# Shaping an antibody interface against a bacterial thioredoxin family protein

A methionine stands out on one helix of the target, a bacterial thioredoxin family protein, offering a greasy side chain among many charged neighbours. The binder, an antibody Fv, was modelled against this helix and the strand beside it.

Target sequence: MPEDPAGQTQIKVLGPGCPECDRLERDLMAVMSELNLPADLEHVRDVKEIACYGVMGSPALVINGKVVAVGRVPSKSQLKEWLKTVSKK

Starting design: VH: QVQLQQSGPRLVRPSQTLSLTCAISGDLDPSGIYFWSWIRQSPSRGLEWLGRTALGIFRYNDYAVSVKSRITVNPDTSRNQFTLQLNSVTPEDTALYYCARSDVFTPGYPLDYWGQGTLVTVSS VL: QSALTQPASVSGSPGQSITISCTGTSSDVLSDSSVSWYQQHPDKAPKVLLYDDSKRASGVSSRFSGSKSGNTASLTISGLQAEDQADYHCSSYGRYTAYVFGGGTKLTVL

Co-folded model of the target and the binder:
């Protein structure tokens, strides 16, 4: 697929499904809406796809190909900091 | 309030792509964030969630693992609608297809508004 | 095969109360999930009645109530009316998948 790497943040939430996965998704969507951030968010549920990231916990958060959290839900403040940093580029 | 209107072909040949559109009208909370889902219903499998997207400035995808290799749900924010594409269909994909909404901030993501349903037959 | 088991049918007379059960086929399927209930009349789309185990959706009569204990959720309809004759579906969301639906229960009002 054609991509716009200069203007499009790529976010993935890795997990087959769990309350923490849902909370992470909700918090990300709330922060992206607050920041008016044009981004792609994908929830990756397939365990074969998740395994390709080499993570040992759920949920996992990937921003622009880099795993930034595993086995926990970062605070909304932390999510804002990360997303503000990547959106300014 | 919110209305979901479905459209698309009702007969699809095996191996082709099933395509449906769901148009959204009515008054949405401007601070709200919504998921827009496709669900299907058949006598043998009952109700089955297929996937969802979100409209707006960001793009969101979440697909049932059982269909992820064949499904695409595309948002179309400018037309206030979204589509289902299900590739490589077989007669087992014959079902009554619904689009539905859930509010991201409502616990459990209940599907609170549904389209009218489209019976899609995959001829064998 | 659904991970949620519902009775295929239940019946009651006008004015009575009835309860429809929804049980996970594996232990703890529902204990960490959010349960919703949908009513579906013939040839109509489902309509949400209850969500988050016991909360009523907007405009839904207080005759409809829900509860969950362990791996079993229940929908109770009090003061049964002819219009309540429909199919009822439970669903769960959260623990291991997005939405999982029960097989549905046909309610007959005699």
């Amino acid at each position: 697929m054609p991509e716009d790497p200069a203007g499009q943040t790529q976010i993935k939430v890795l997990g087959p499904g769990c309350p923490e996965c849902d909370r992470l998704e909700r918090d990300l969507m709330a922060v992206m809406s607050e920041l008016n951030l044009p981004a792609d968010l994908e929830h990756v549920r397939d365990v074969k796809e998740i395994a390709c990231y080499g993570v040992m916990g759920s949920p996992a958060l990937v921003i622009n190909g880099k795993v930034v959290a595993v086995g926990r839900v970062p605070s909304k403040s932390q999510l804002k900091e990360w997303l503000k940093t990547v959106s300014k580029k | 309030q919110v209305q979901l209107q479905q459209s698309g072909p009702r007969l699809v040949r095996p191996s082709q792509t099933l395509s449906l559109t769901c148009a959204i009208s009515g008054d949405l909370d401007p601070s709200g964030i919504y998921f827009w889902s496709w669900i299907r219903q058949s006598p043998s499998r009952g109700l089955e969630w297929l996937g969802r997207t979100a409209l707006g400035i960001f793009r969101y995808n979440d697909y049932a693992v059982s269909v992820k290799s064949r499904i695409t749900v595309n948002p179309d924010t400018s037309r206030n609608q979204f589509t289902l594409q299900l590739n490589s269909v077989t007669p087992e994909d014959t079902a009554l297809y619904y689009c539905a909404r859930s509010d991201v901030f409502t616990p459990g993501y209940p599907l609170d508004y549904w389209g009218q349903g489209t019976l899609v037959t995959v001829s064998s | 095969q659904s991970a949620l088991t519902q009775p295929a049918s239940v019946s009651g007379s006008p004015g009575q109360s009835i309860t429809i059960s929804c049980t996970g086929t594996s232990s703890d399927v529902l204990s960490d999930s959010s349960v919703s209930w949908y009513q579906q009349h013939p040839d109509k789309a489902p309509k949400v009645l209850l969500y988050d185990d016991s909360k009523r959706a907007s405009g839904v009569s207080s005759r409809f109530s829900g509860s969950k204990s362990g791996n079993t959720a229940s929908l109770t309809i009090s003061g049964l009316q002819a219009e309540d004759q429909a199919d009822y579906h439970c669903s769960s969301y959260g623990r291991y998948t997005a939405y999982v639906f029960g097989g549905g229960t046909k309610l007959t009002v005699l």

All structures and effects on binding described here were computed, and none was tested by experiment. Residues are numbered sequentially along each chain, not by an antibody scheme. Each design was made from, and compared with, the best one so far, called the reference.

## 1. Light-chain position 95

Mutating light-chain R to P at position 95 was predicted to destabilize the complex. The arginine had only grazed target G17, and proline brushed P16 and G17, while heavy-chain Y60 lost contact with target M29. Proline's rigid backbone or the missing charge may have been responsible.

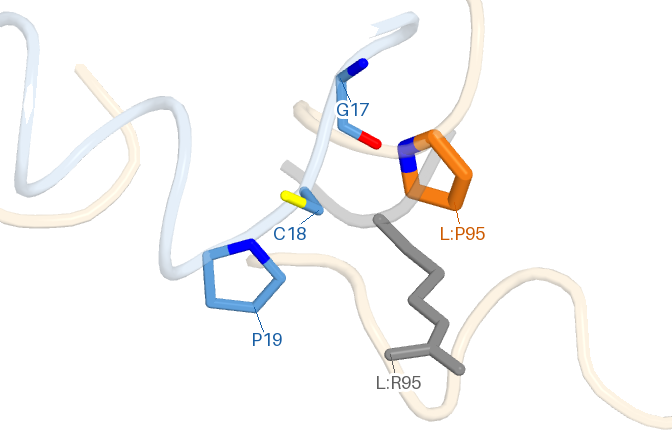
Light-chain R to P at position 95, with the old side chain gray, the new one orange, and target G17, C18 and P19 blue. Here and below, any dashes link polar atoms that lie close in one sampled model; the description keeps to bonds found in a majority of the models.

## 2. Heavy-chain position 59

Heavy-chain R to G at position 59 gave a less stable predicted complex. The backbone hydrogen bonds to target A39 and L41 survived, but packing against D40 vanished, as did that of heavy-chain V104 against target R26. Removing a positive charge near acidic D40 plausibly weakened the attraction.

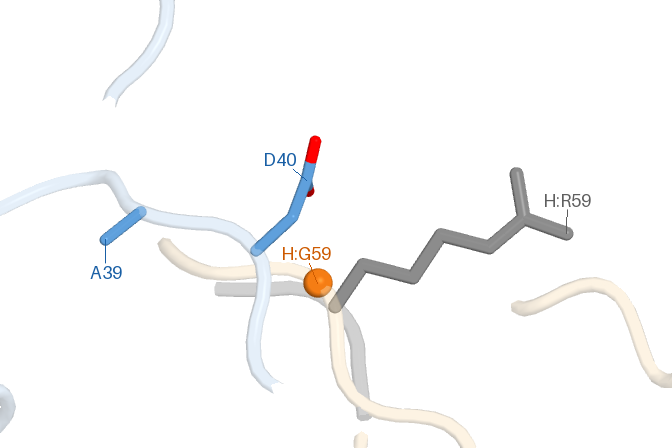
Heavy-chain R to G at position 59, beside target A39 and D40.

## 3. Light-chain position 94

Changing light-chain G to M at position 94 was computed to be destabilizing. Glycine had formed a backbone hydrogen bond with target C18, whereas methionine made no lasting contact. Glycine allows backbone shapes that other residues resist, and this bond may have needed one.

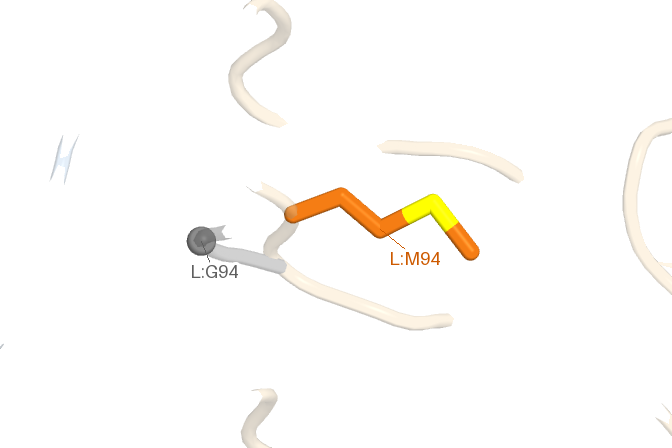
Light-chain G to M at position 94, with the old binder overlaid on the new pose.

## 4. Heavy-chain position 59

The heavy-chain mutation R to A at position 59 was predicted to destabilize the complex. Alanine kept the backbone bonds to target A39 and L41 and the packing against D40, so the contacts did not explain the result. Longer-range attraction between arginine and the acidic strand might.

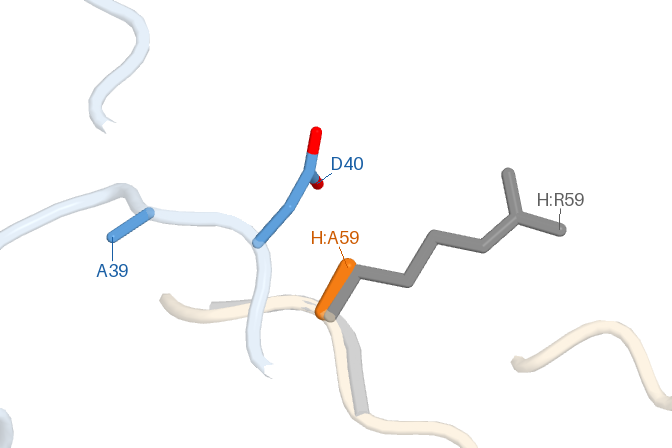
Heavy-chain R to A at position 59, next to target A39 and D40.

## 5. Heavy-chain positions 60 and 105

Together, heavy-chain Y to Q at position 60 and F to R at position 105 were predicted to destabilize the complex severely. The antibody could no longer be placed reliably. Its Y60 had hydrogen-bonded to target E25 and rested against E25, M29 and L41, while F105 had no consistent partner. Losing the tyrosine was thus the likelier cause, though neither mutation was tried alone.

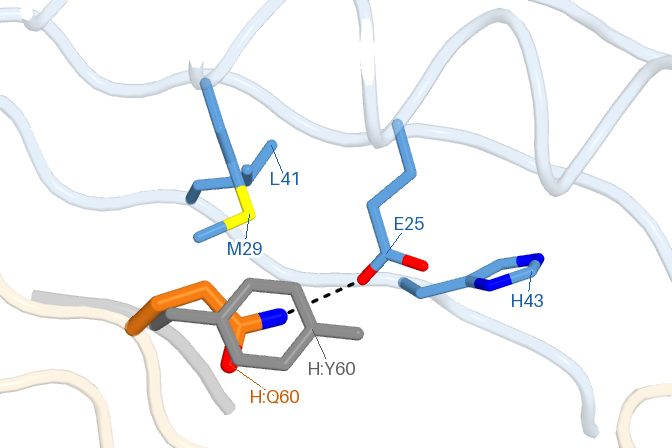
Heavy-chain Y to Q at position 60, among target E25, M29, L41 and H43.

## 6. Heavy-chain position 59 and light-chain position 95

Pairing heavy-chain R to I at position 59 with light-chain R to S at position 95 lowered predicted stability. Isoleucine retained the backbone bonds and touched target Q8 as well as D40, while serine merely skimmed P16 and G17. Heavy-chain N61, however, lost its backbone bonds to target L41 and H43. Looser strand pairing or reduced positive charge could account for this outcome.

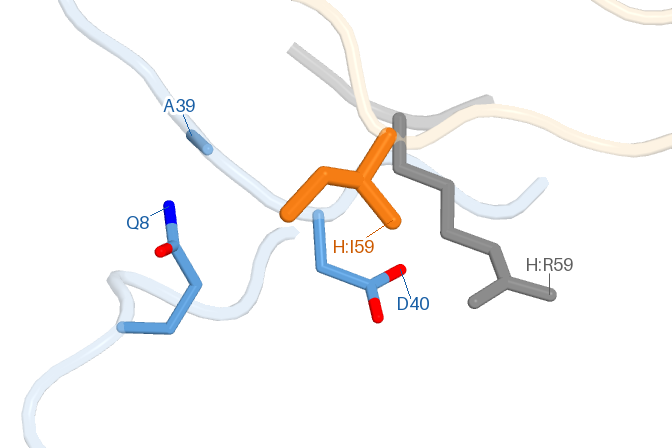
Heavy-chain R to I at position 59, with target Q8, A39 and D40.

## 7. Heavy-chain position 104

Heavy-chain V to Y at position 104 destabilized the modelled complex. Valine had lain against target R26 and M29. Tyrosine stayed on R26 and hydrogen-bonded to its backbone but left M29, and heavy-chain D62 lost its packing against target R45. The new bond apparently did not repay those losses.

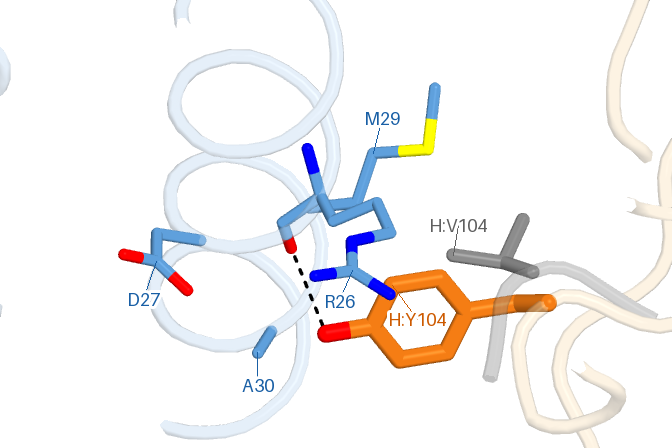
Heavy-chain V to Y at position 104, near target R26, D27, M29 and A30.

## 8. Heavy-chain position 109

With heavy-chain Y to F at position 109, predicted stability was essentially unchanged, and the mutation was not kept. Phenylalanine gave up the hydrogen bond to target R26 but packed against R26 and D22, suggesting that the tyrosine hydroxyl contributed little.

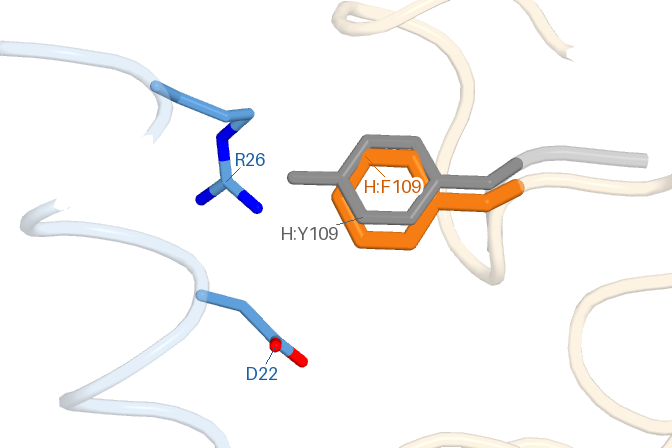
Heavy-chain Y to F at position 109, beside target D22 and R26.

## 9. Light-chain position 94

Light-chain G to L at position 94 was expected to destabilize the complex. Like methionine, leucine lost the backbone bond to target C18 and found no replacement. Heavy-chain V65 also came away from target R45. The result again suggested that this loop position suited glycine better than a bulky residue.

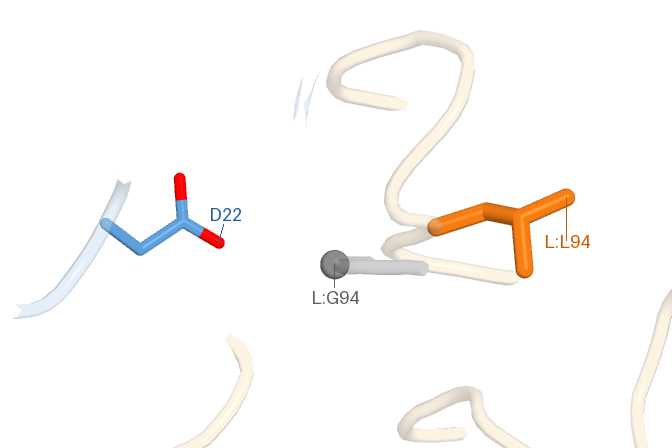
Light-chain G to L at position 94, near target D22.

## 10. Heavy-chain position 58 and light-chain position 95

Combining heavy-chain F to R at position 58 with light-chain R to V at position 95 was predicted to destabilize the complex greatly. No trustworthy binding arrangement emerged. The phenylalanine had covered target M29 and M32, where a charge would probably fit poorly. Light-chain R95 had only a glancing contact with target G17, but its replacement may also have contributed.

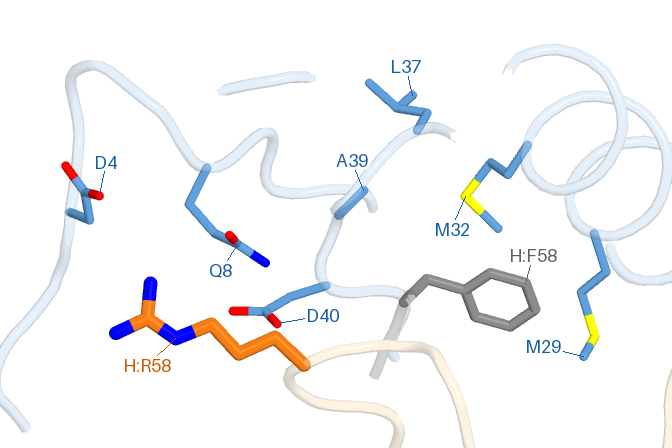
Heavy-chain F to R at position 58, overlaid on the earlier design's pose, with target residues including M29, M32 and L37.

## 11. Heavy-chain position 109

Heavy-chain Y to R at position 109 was predicted to stabilize the complex greatly, and this design replaced the start as the reference. Whereas tyrosine had engaged target R26, arginine formed a salt bridge with E25 and a hydrogen bond to the backbone of D22.

Nearby, heavy-chain F35 gained packing against target E25, and heavy-chain R52 lost its bridge to that residue. Heavy-chain Y60 left target M29, and heavy-chain N61 lost its backbone bond to target L41. Since phenylalanine at position 109 had changed little, the gain probably came from bringing positive charge to the acidic side of the helix.

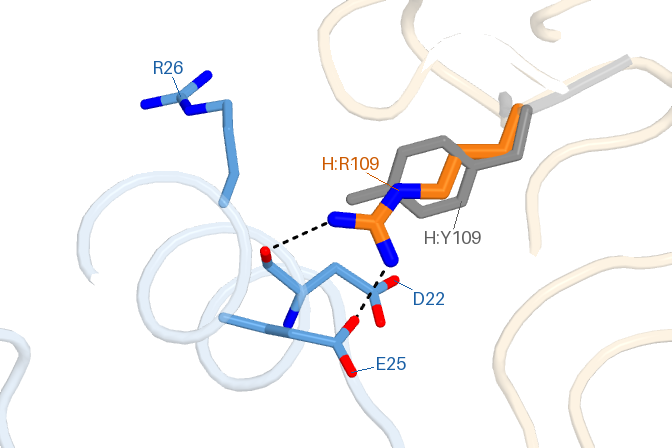
Heavy-chain Y to R at position 109, with target D22, E25 and R26.

## 12. Light-chain position 97

Light-chain T to Y at position 97 strongly destabilized the predicted complex. Both residues made only marginal contact with target R45, and heavy-chain K68 even gained a salt bridge to target E42. The contacts did not account for so large a loss.

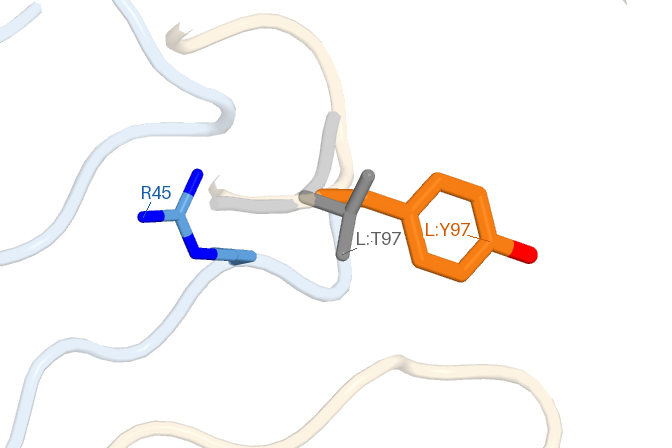
Light-chain T to Y at position 97, beside target R45.

## 13. Heavy-chain position 61

Mutating heavy-chain N to R at position 61 was predicted to stabilize the complex, and it joined R109 in the reference. The asparagine had by then no persistent target contact. Arginine restored the backbone bonds to target L41 and H43, formed salt bridges with D40 and E42, and lay along E42.

Heavy-chain R52 regained its bridge to target E25. Heavy-chain F58 and Y60 picked up target A39 and M29 respectively, although heavy-chain R59 left target D40. Charge matching and firmer strand pairing likely worked together.

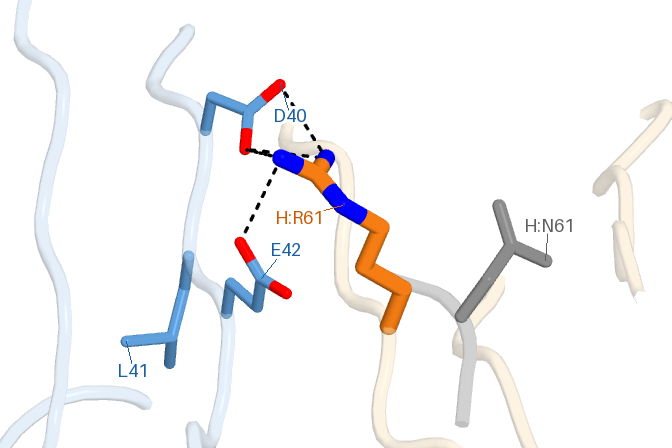
Heavy-chain N to R at position 61, alongside target D40, L41 and E42.

## 14. Heavy-chain position 58

Heavy-chain F to M at position 58 made no appreciable difference to predicted stability, so the reference stood. Methionine kept target M29 and M32 while trading S33 and A39 for L41, amid other small shifts. An aromatic ring seemed unnecessary on this hydrophobic patch.

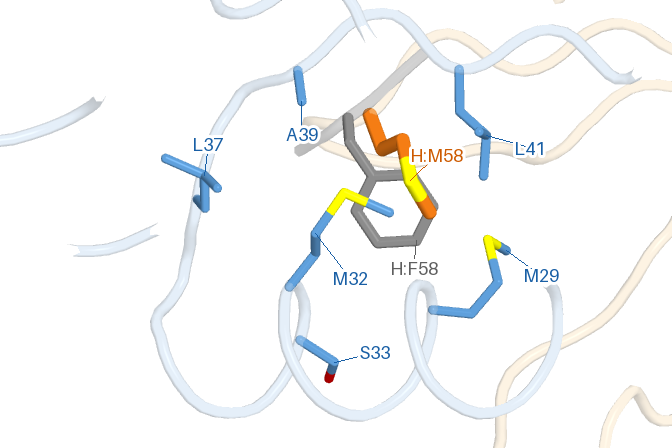
Heavy-chain F to M at position 58, with target residues including M29, M32 and L41.

## 15. Heavy-chain position 32

Heavy-chain G to K at position 32 was predicted neither to stabilize nor to destabilize the complex, and was not carried forward. Neither residue held a target contact, though heavy-chain D62 lost a hydrogen bond to target H43. Positive charge without a partner appeared to offer little.

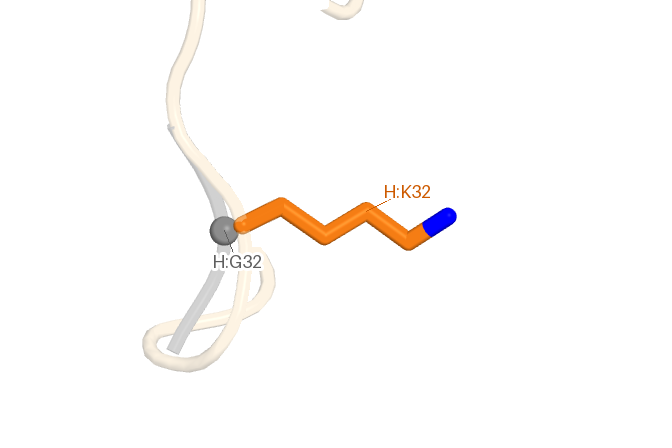
Heavy-chain G to K at position 32.

## 16. Heavy-chain position 58 and light-chain position 93

Heavy-chain F to V at position 58 and light-chain Y to R at position 93 were jointly predicted to stabilize the complex, and both entered the reference. Valine still touched target M29 and M32 but no longer S33 or A39. Arginine replaced the tyrosine's hydrogen bond to target D22 with a salt bridge and extended the packing to C18 and P19.

Heavy-chain I57 gained a backbone bond to target A39, and light-chain R95 settled against target P16. Meanwhile, heavy-chain Y60 and V104 left target M29, and heavy-chain R61 approached the like-charged target K12. The new salt bridge was a plausible source of the gain, but neither mutation was isolated.

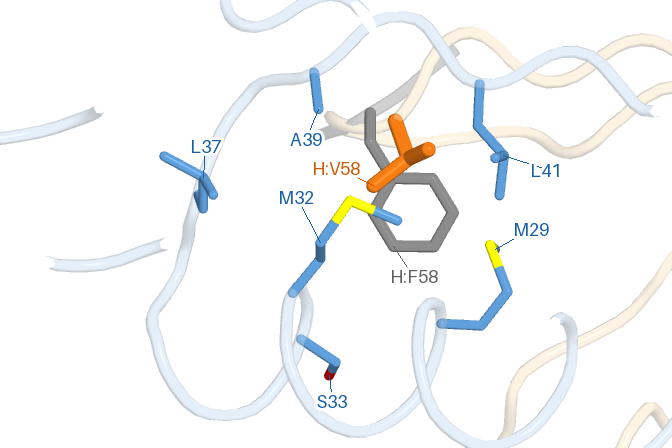
Heavy-chain F to V at position 58, with target residues including M29, M32, S33 and A39.

## What the predictions favor for this target

Design 16 was the best overall, with a confidently modelled interface and a complex predicted to be far more stable than the starting one. It carried heavy-chain V58, R61 and R109 and light-chain R93.

Final design: VH: QVQLQQSGPRLVRPSQTLSLTCAISGDLDPSGIYFWSWIRQSPSRGLEWLGRTALGIVRYRDYAVSVKSRITVNPDTSRNQFTLQLNSVTPEDTALYYCARSDVFTPGRPLDYWGQGTLVTVSS VL: QSALTQPASVSGSPGQSITISCTGTSSDVLSDSSVSWYQQHPDKAPKVLLYDDSKRASGVSSRFSGSKSGNTASLTISGLQAEDQADYHCSSRGRYTAYVFGGGTKLTVL

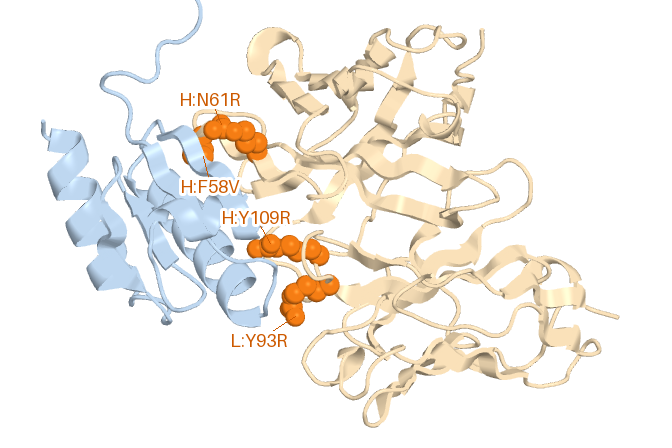
The final complex, with the target pale blue, the binder pale orange, and side chains that differ from the start as orange spheres.

The predictions favored arginines placed directly against the target's acidic residues: heavy-chain R109 at D22 and E25, heavy-chain R61 at D40 and E42, and probably light-chain R93 at D22. They also favored backbone pairing of heavy-chain positions 57, 59 and 61 with target A39, L41 and H43, with arginine preferred at 59.

Target M29 and M32 appeared to want a hydrophobic partner at heavy-chain position 58, where phenylalanine, methionine and valine were all accommodated. Heavy-chain Y60, bonded to target E25, seemed worth preserving.

The predictions argued against bulky residues at light-chain position 94, proline at light-chain 95, and tyrosine at light-chain 97 or heavy-chain 104. Less certainly, they also disfavored a charged side chain against the target's methionines.